Student: The target is an SCP-2 sterol transfer family protein from Marinomonas spartinae: MSEVKAVFDAMLGRFDADEADDMSAVFQFDMDEGEHYHLSIEDGKCALAEGEHDDPTVTLEMDLQTLKDVMSGELDGMAAFMQGKIRADGDVMLATKLTQIFPH

The starting design is an 86-residue minibinder: SASLETIKRGAKLIAEHYKKEKGVTVTEEDYEIVFKKYAKFIEAFDEEMEKAKSKKELNEVIKKYPKRLLKVFEAESLEEALKILD

Predicted starting complex, target first:
Amino acid sequence: MSEVKAVFDAMLGRFDADEADDMSAVFQFDMDEGEHYHLSIEDGKCALAEGEHDDPTVTLEMDLQTLKDVMSGELDGMAAFMQGKIRADGDVMLATKLTQIFPH
Amino acid sequence: SASLETIKRGAKLIAEHYKKEKGVTVTEEDYEIVFKKYAKFIEAFDEEMEKAKSKKELNEVIKKYPKRLLKVFEAESLEEALKILD
């Protein structure tokens, strides 16, 4: 199991269904290390899959360390965006909710 | 600090947010204005980051600018968003 996969598995395990109430979204993660994962949320449930989704709500590009730092609260996600550590396409406002949906 | 390409992508995201979410007509002139203001916003962020002399000052900059950018995305109109970028 790759280090990247392990981080996404841990994120999935932290999923907070109450924070994701009424949410229908697909978060695509294109990691700088070369791996791709997407988290799909619907009906208070979250599923992790490897690869590229056909129609993601938001696509985020970053390295693994940036992902770890943002999800732990060490790095503010919007600050990371402003610094170019996260590159985004799609619904950026939805992406700002990641640390609420997957609390550390 | 963000590259020029990253700044262009960020400005495009701001403009596209208003086009998609608020149903606002966004012209090519609007994209150019958003780019200029966003670039100056990022430049100000970078400058204050460099000028910070303590961990406390650095933390204030890192809190202030991201919160302000969030308000840019939360504004009622592109016109209000541009004022917040100023």

How does it sit?

Tutor: All structures and binding effects here are model predictions, with no assay behind them. On the binder's first helix, Arg9 lies against target Arg87, and Leu13 against target Phe81, Ala88 and Asp89. Phe41, Ile42 and Phe45 of the second helix surround target Met82. Along the third, Tyr65, Pro66, Leu69, Leu70 and Phe73 cover a hydrophobic patch including target Met78, Met82, Val92 and Met93.

Student: What do Ser1His and Pro66Phe do to the binder?

Tutor: Predicted affinity is much lower. Ser1 only grazes the target, but Pro66 nestles against its Met78, Ala79 and Met82. A phenyl ring may be too bulky there, though the mutant has no reliable pose to examine.

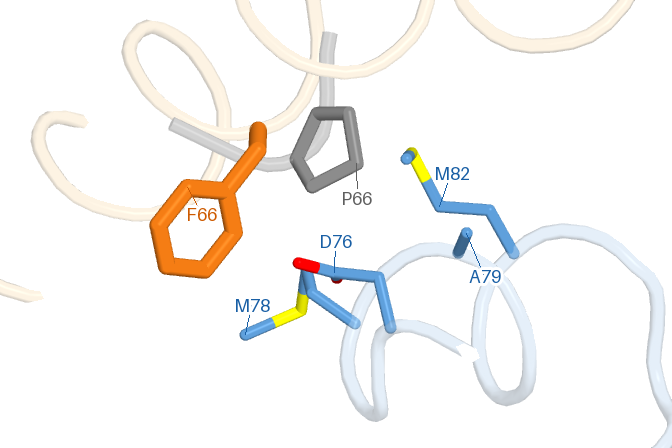
Pro66Phe near target Met78, Ala79 and Met82, with the old side chain gray, the new one orange and target residues blue. Here and below, any dashes link polar atoms that lie close in one sampled model; the text follows the consensus of the predictions, so the two can differ.

Student: And Arg9Glu with Leu13Tyr?

Tutor: They are expected to reduce affinity sharply. Glu9 largely loses contact with target Arg87, despite their opposite charges. Tyr13 keeps leucine's partners and hydrogen-bonds to the target backbone at Gly90 and Val92, so extra bonds alone guarantee nothing.

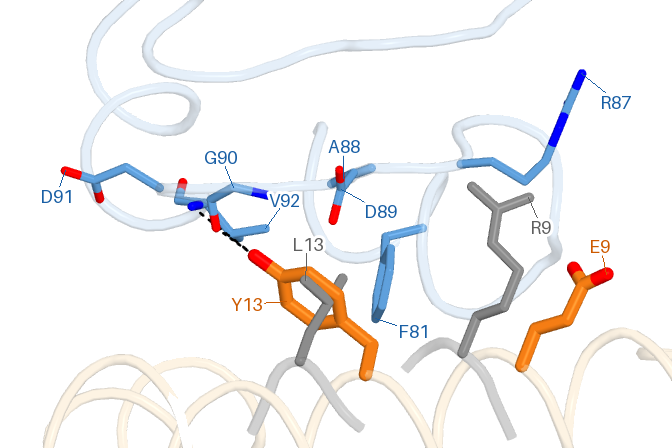
Leu13Tyr and Arg9Glu near target Phe81, Arg87, Gly90 and Val92.

Student: What about Ser1Lys and Leu13Arg?

Tutor: Predicted binding is far weaker. Lys1 finds no lasting partner. Arg13 forms a salt bridge with target Asp89 but leaves Ala88, and holding a charge beside target Phe81 may cost more than the bridge returns.

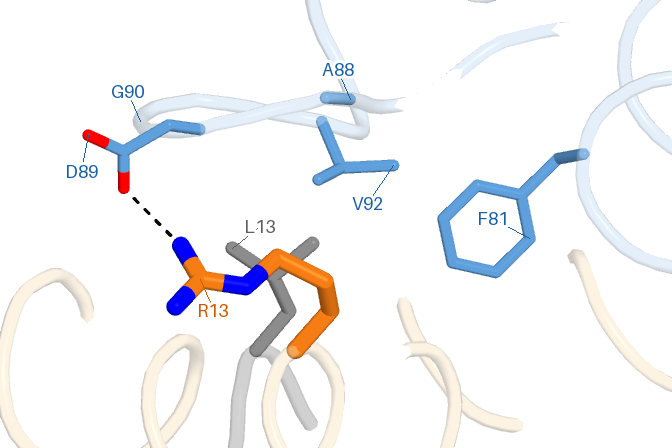
Leu13Arg beside target Phe81, Ala88 and Asp89.

Student: Phe41Pro with Glu74Asp?

Tutor: That is computed to be highly unfavorable, with no dependable pose. Glu74 only brushes target Met93, so the likelier cause is proline, which removes a ring from target Met82 and can disrupt the second helix.

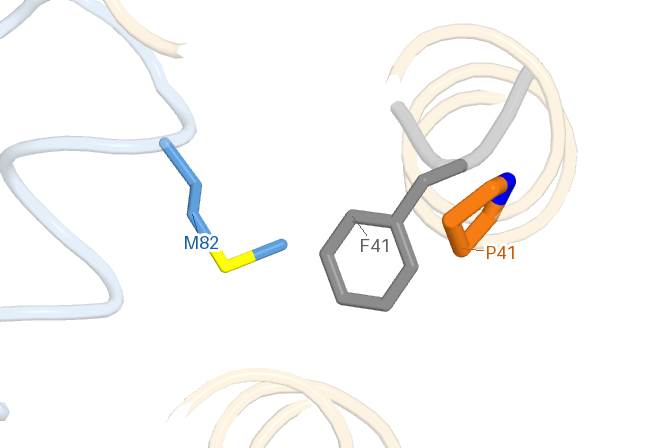
Phe41Pro near target Met82, with the mutant laid onto the earlier design's pose.

Student: How do Arg9Phe, Ile42Leu and Phe45Tyr fare?

Tutor: They are expected to hurt. Phe9 adds target Phe81 and Ala88 to its contacts, and Leu42 stays on target Met82. However, Tyr45 loses target Gln83 and binder Tyr65 leaves Met82, so the second helix may fit less well.

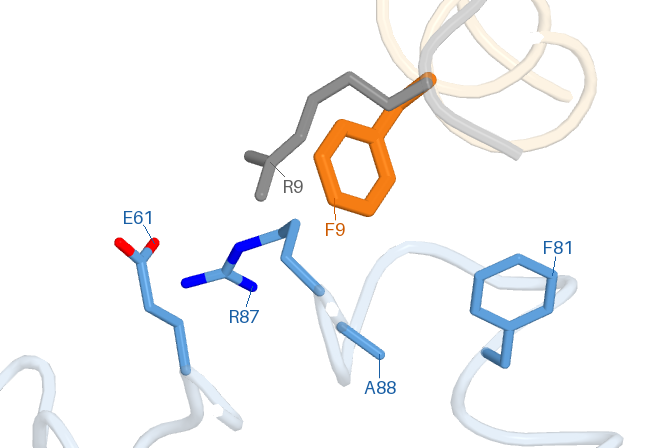
Arg9Phe among target Glu61, Phe81, Arg87 and Ala88.

Student: And Leu13Val with Glu21Gln?

Tutor: Predicted affinity is higher, making this the best design so far and the base for what follows. The smaller Val13 touches only target Phe81, while neutral Gln21 rests on target Asp91, where glutamate faced a like charge. Binder Thr6 and Phe73 also gain target Gly84 and Met78, respectively. Closer seating or reduced repulsion could be responsible.

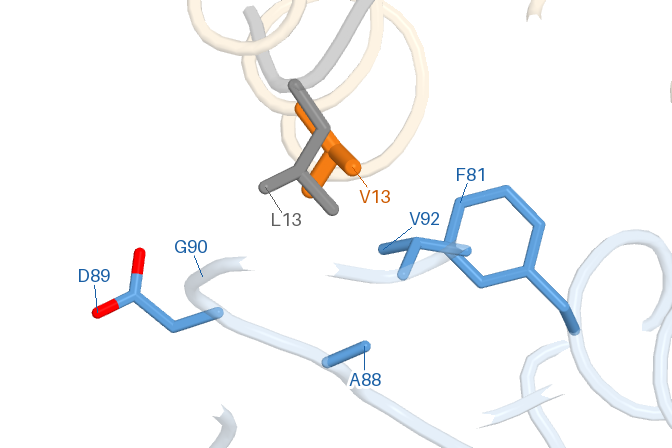
Leu13Val beside target Phe81, Ala88 and Asp89.

Student: What happens with Val13Leu, Leu70Gln and Glu74Lys?

Tutor: Predicted binding is weaker. Leu13 reaches target Ala88 and Val92, and Lys74 meets target Met93. But polar Gln70 trades Met93 for target Met78, which binder Phe73 loses. An amide may suit this greasy patch poorly.

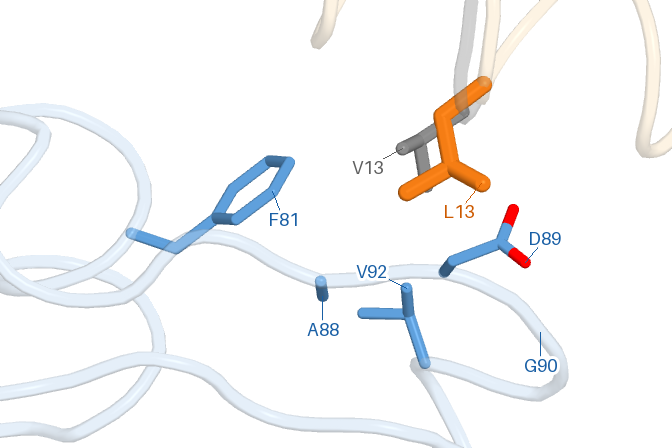
Val13Leu beside target Phe81, Ala88 and Val92.

Student: Val13Lys and Pro66Ile?

Tutor: These are expected to hurt badly, and the pose becomes uncertain. Lysine brings charge to a position facing target Phe81, while branched isoleucine may crowd proline's niche by target Ala79. Either could be the cause.

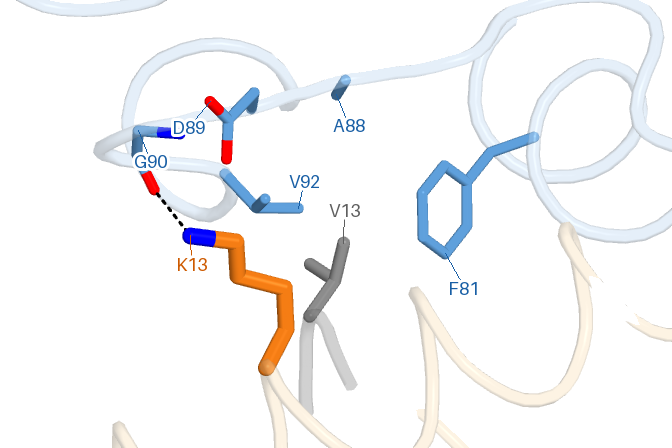
Val13Lys near target Phe81 and Asp89.

Student: What of Gly10Glu with Leu70Phe?

Tutor: Predicted affinity is about the same, so neither is kept. Glu10 reaches target Phe81, and Phe70 spreads from target Met93 to Met78 and Thr96. Perhaps offsetting this, binder Thr6 leaves target Gly84, and Arg9 loses a salt bridge it makes with target Glu61.

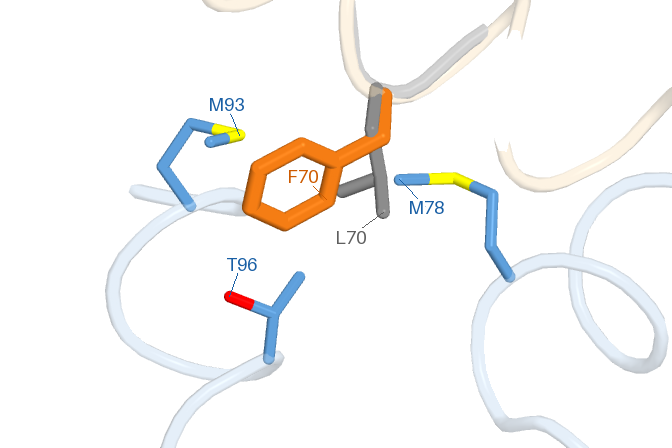
Leu70Phe against target Met78, Met93 and Thr96.

Student: And Tyr38Phe with Tyr65Asn?

Tutor: The pair is computed to be very unfavorable. Position 38 remains marginal, and Asn65 still touches target Met82, though with a small polar group replacing a ring. Binder Val13 loses target Phe81 and Phe73 loses target Val92, suggesting a wider loosening.

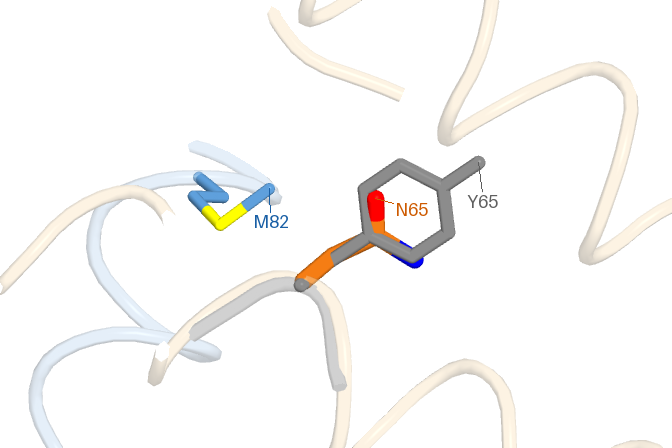
Tyr65Asn beside target Met82.

Student: How about Gly10Val, Ile42Tyr and Pro66Leu?

Tutor: They are expected to reduce affinity. Val10 gains target Phe81, and Tyr42 stays on target Met82, but Leu66 shifts toward target Asp76. Positions 41, 65 and 66 all lose Met82, so the added bulk may pry that cluster open.

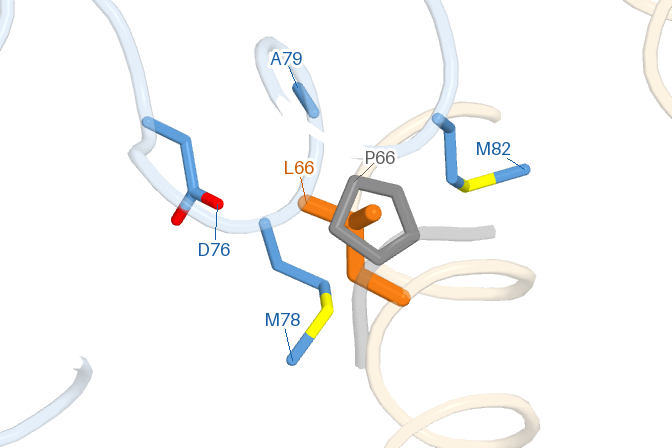
Pro66Leu near target Asp76, Met78, Ala79 and Met82.

Student: Leu69Ile with Phe73Met?

Tutor: Predicted affinity is lower. Ile69 no longer reaches target Phe81, and Met73 keeps target Met93 but loses Met78 and Val92. Both remain hydrophobic, which suggests that shape matters too.

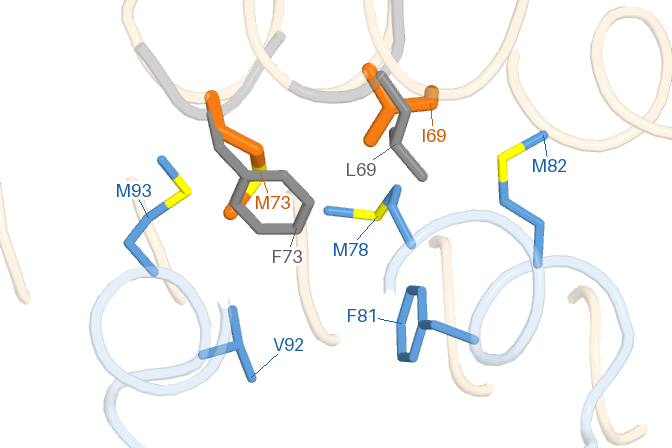
Phe73Met and Leu69Ile near target Met78, Phe81, Val92 and Met93.

Student: What about Ala2Met, Leu69Tyr and Glu74Leu?

Tutor: Predicted binding is much weaker. Met2 gains target Gln83, Leu74 gains target Met93, and Tyr69 keeps leucine's partners, while binder Phe73 loses target Met78. The contacts hardly explain so large a drop, though tyrosine may be oversized here.

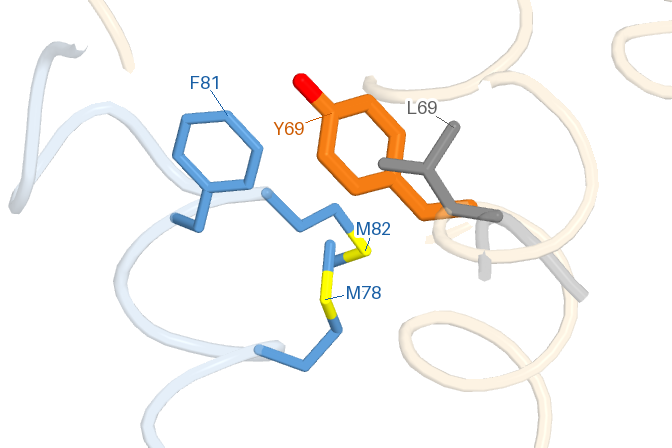
Leu69Tyr among target Met78, Phe81 and Met82.

Student: And Ile42Val with Pro66Ile?

Tutor: These are expected to reduce affinity greatly. The shorter Val42 scarcely reaches target Met82, and Ile66 gives up both Met82 and Ala79, lying on target Asp76 and Met78. Uncovering Met82 from two sides is a plausible cause.

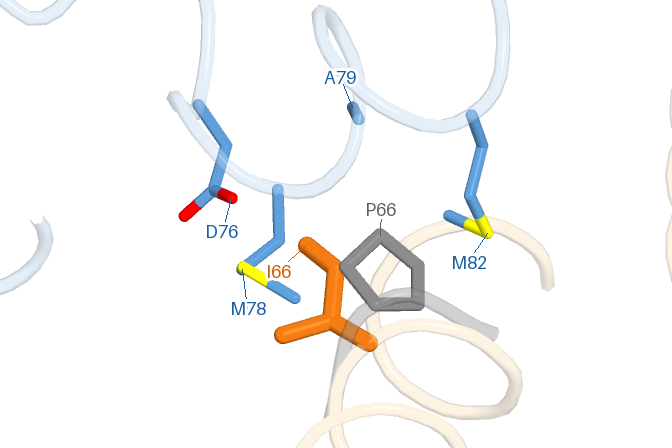
Pro66Ile near target Asp76, Met78, Ala79 and Met82.

Student: What do Arg9His, Ile42Leu and Phe73Leu do?

Tutor: They are expected to enhance affinity, and all carry forward into the best design so far. His9 gives up the bridge to target Glu61 but no longer sets a full positive charge beside target Arg87. It adds target Phe81 and Ala88, hydrogen-bonding to the latter's backbone. Leu42 holds target Met82. Leu73 loses target Met78 but keeps Val92 and Met93, which binder His17 now joins, perhaps given room by the smaller side chain. The credit cannot be divided.

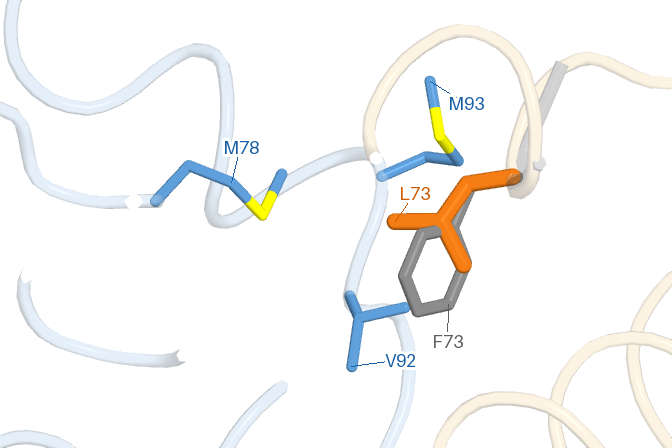
Phe73Leu near target Met78, Val92 and Met93.

Student: Tyr31Ala, Lys40Arg and Leu69Met?

Tutor: That mutant is computed to be strongly unfavorable and has no trustworthy pose. Tyr31 and Lys40 make no stable target contact, whereas Leu69 sits among target Met78, Phe81 and Met82. Methionine may fit worse there, or losing Tyr31 may unsettle the binder's fold.

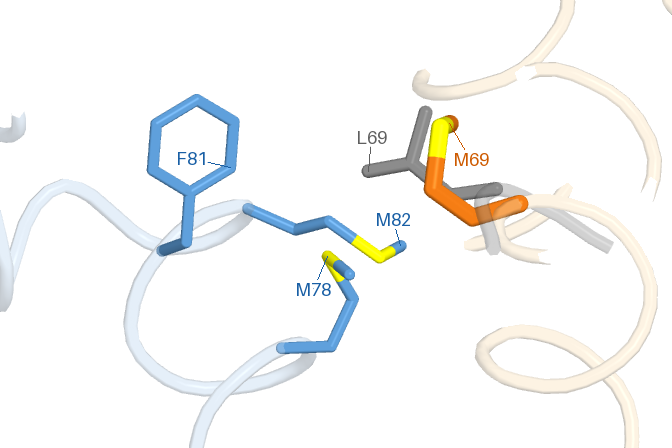
Leu69Met near target Met78, Phe81 and Met82, with the mutant laid onto the earlier design's pose.

Student: How do Tyr31Lys, Pro66Ala and Glu74Gln fare?

Tutor: Predicted binding is essentially unchanged, so none is kept. Position 31 stays off the target, and Gln74 touches target Met93. Ala66 retains only target Met78, but binder Ile62 takes up target Asp76 and Ala79, possibly compensating.

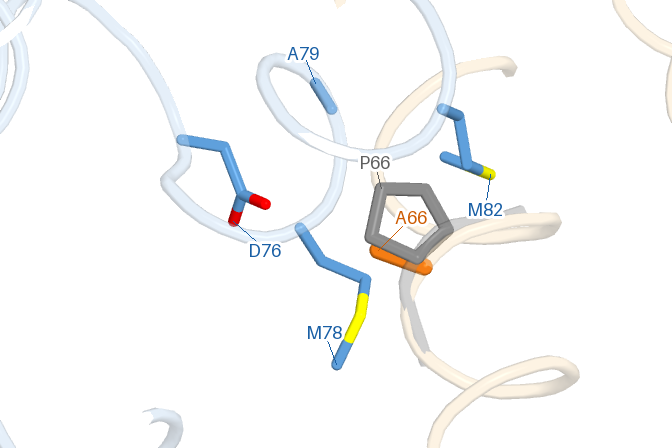
Pro66Ala near target Asp76, Met78, Ala79 and Met82.

Student: And just Pro66Ala with Glu74Gln?

Tutor: Predicted affinity again matches the best design so far, which stays. Ala66, Gln74 and Ile62 make the same contacts as in the previous mutant. The comparison suggests Tyr31Lys matters little, and a small residue seems tolerated at 66.

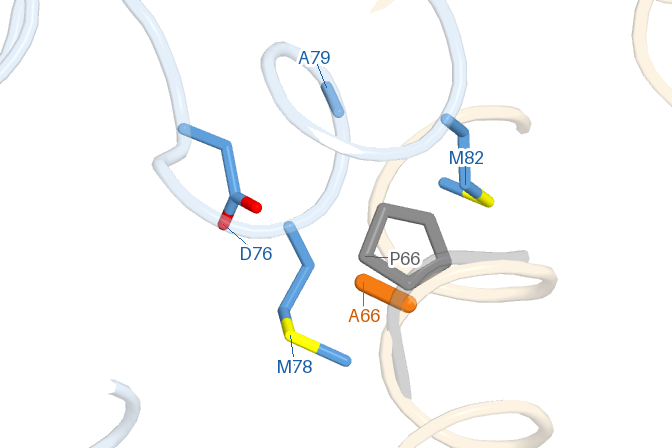
Pro66Ala with target Asp76, Met78, Ala79 and Met82 around it.

Student: Which design is best overall?

Tutor: The one carrying Arg9His, Leu13Val, Glu21Gln, Ile42Leu and Phe73Leu, with a confidently modelled interface and much stronger predicted binding than the start: SASLETIKHGAKVIAEHYKKQKGVTVTEEDYEIVFKKYAKFLEAFDEEMEKAKSKKELNEVIKKYPKRLLKVLEAESLEEALKILD

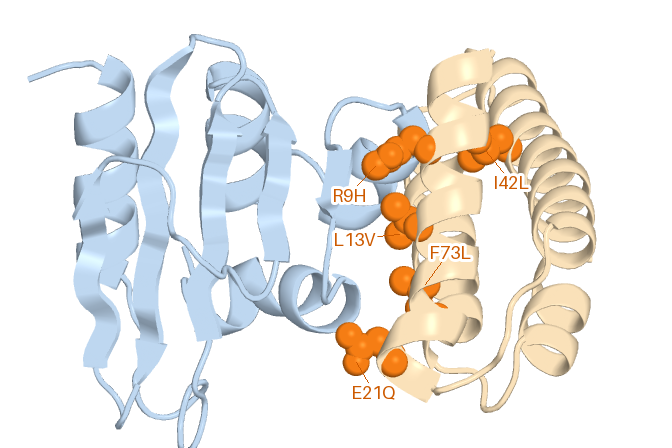
The whole final complex, target pale blue and binder pale orange, with side chains that differ from the start as orange spheres.

Student: So what does this target want from a binder?

Tutor: The predictions favor close hydrophobic packing. Binder Phe41, Leu42 and Phe45 enclose target Met82, helped by proline at 66, where alanine is tolerated. Leucines at 69, 70 and 73 cover target Met78, Phe81, Val92 and Met93. On the first helix, they favor histidine at 9 by the target's Arg87–Ala88 strand, compact valine at 13 against target Phe81, and neutral glutamine at 21.

They disfavor mutants with bulk at 66, charge or a large ring at 13, proline at 41, small or polar residues around Met82, or a replacement for Leu69. Since the replacements come in groups, these preferences are inferences, but fit appears to count for more than extra contacts.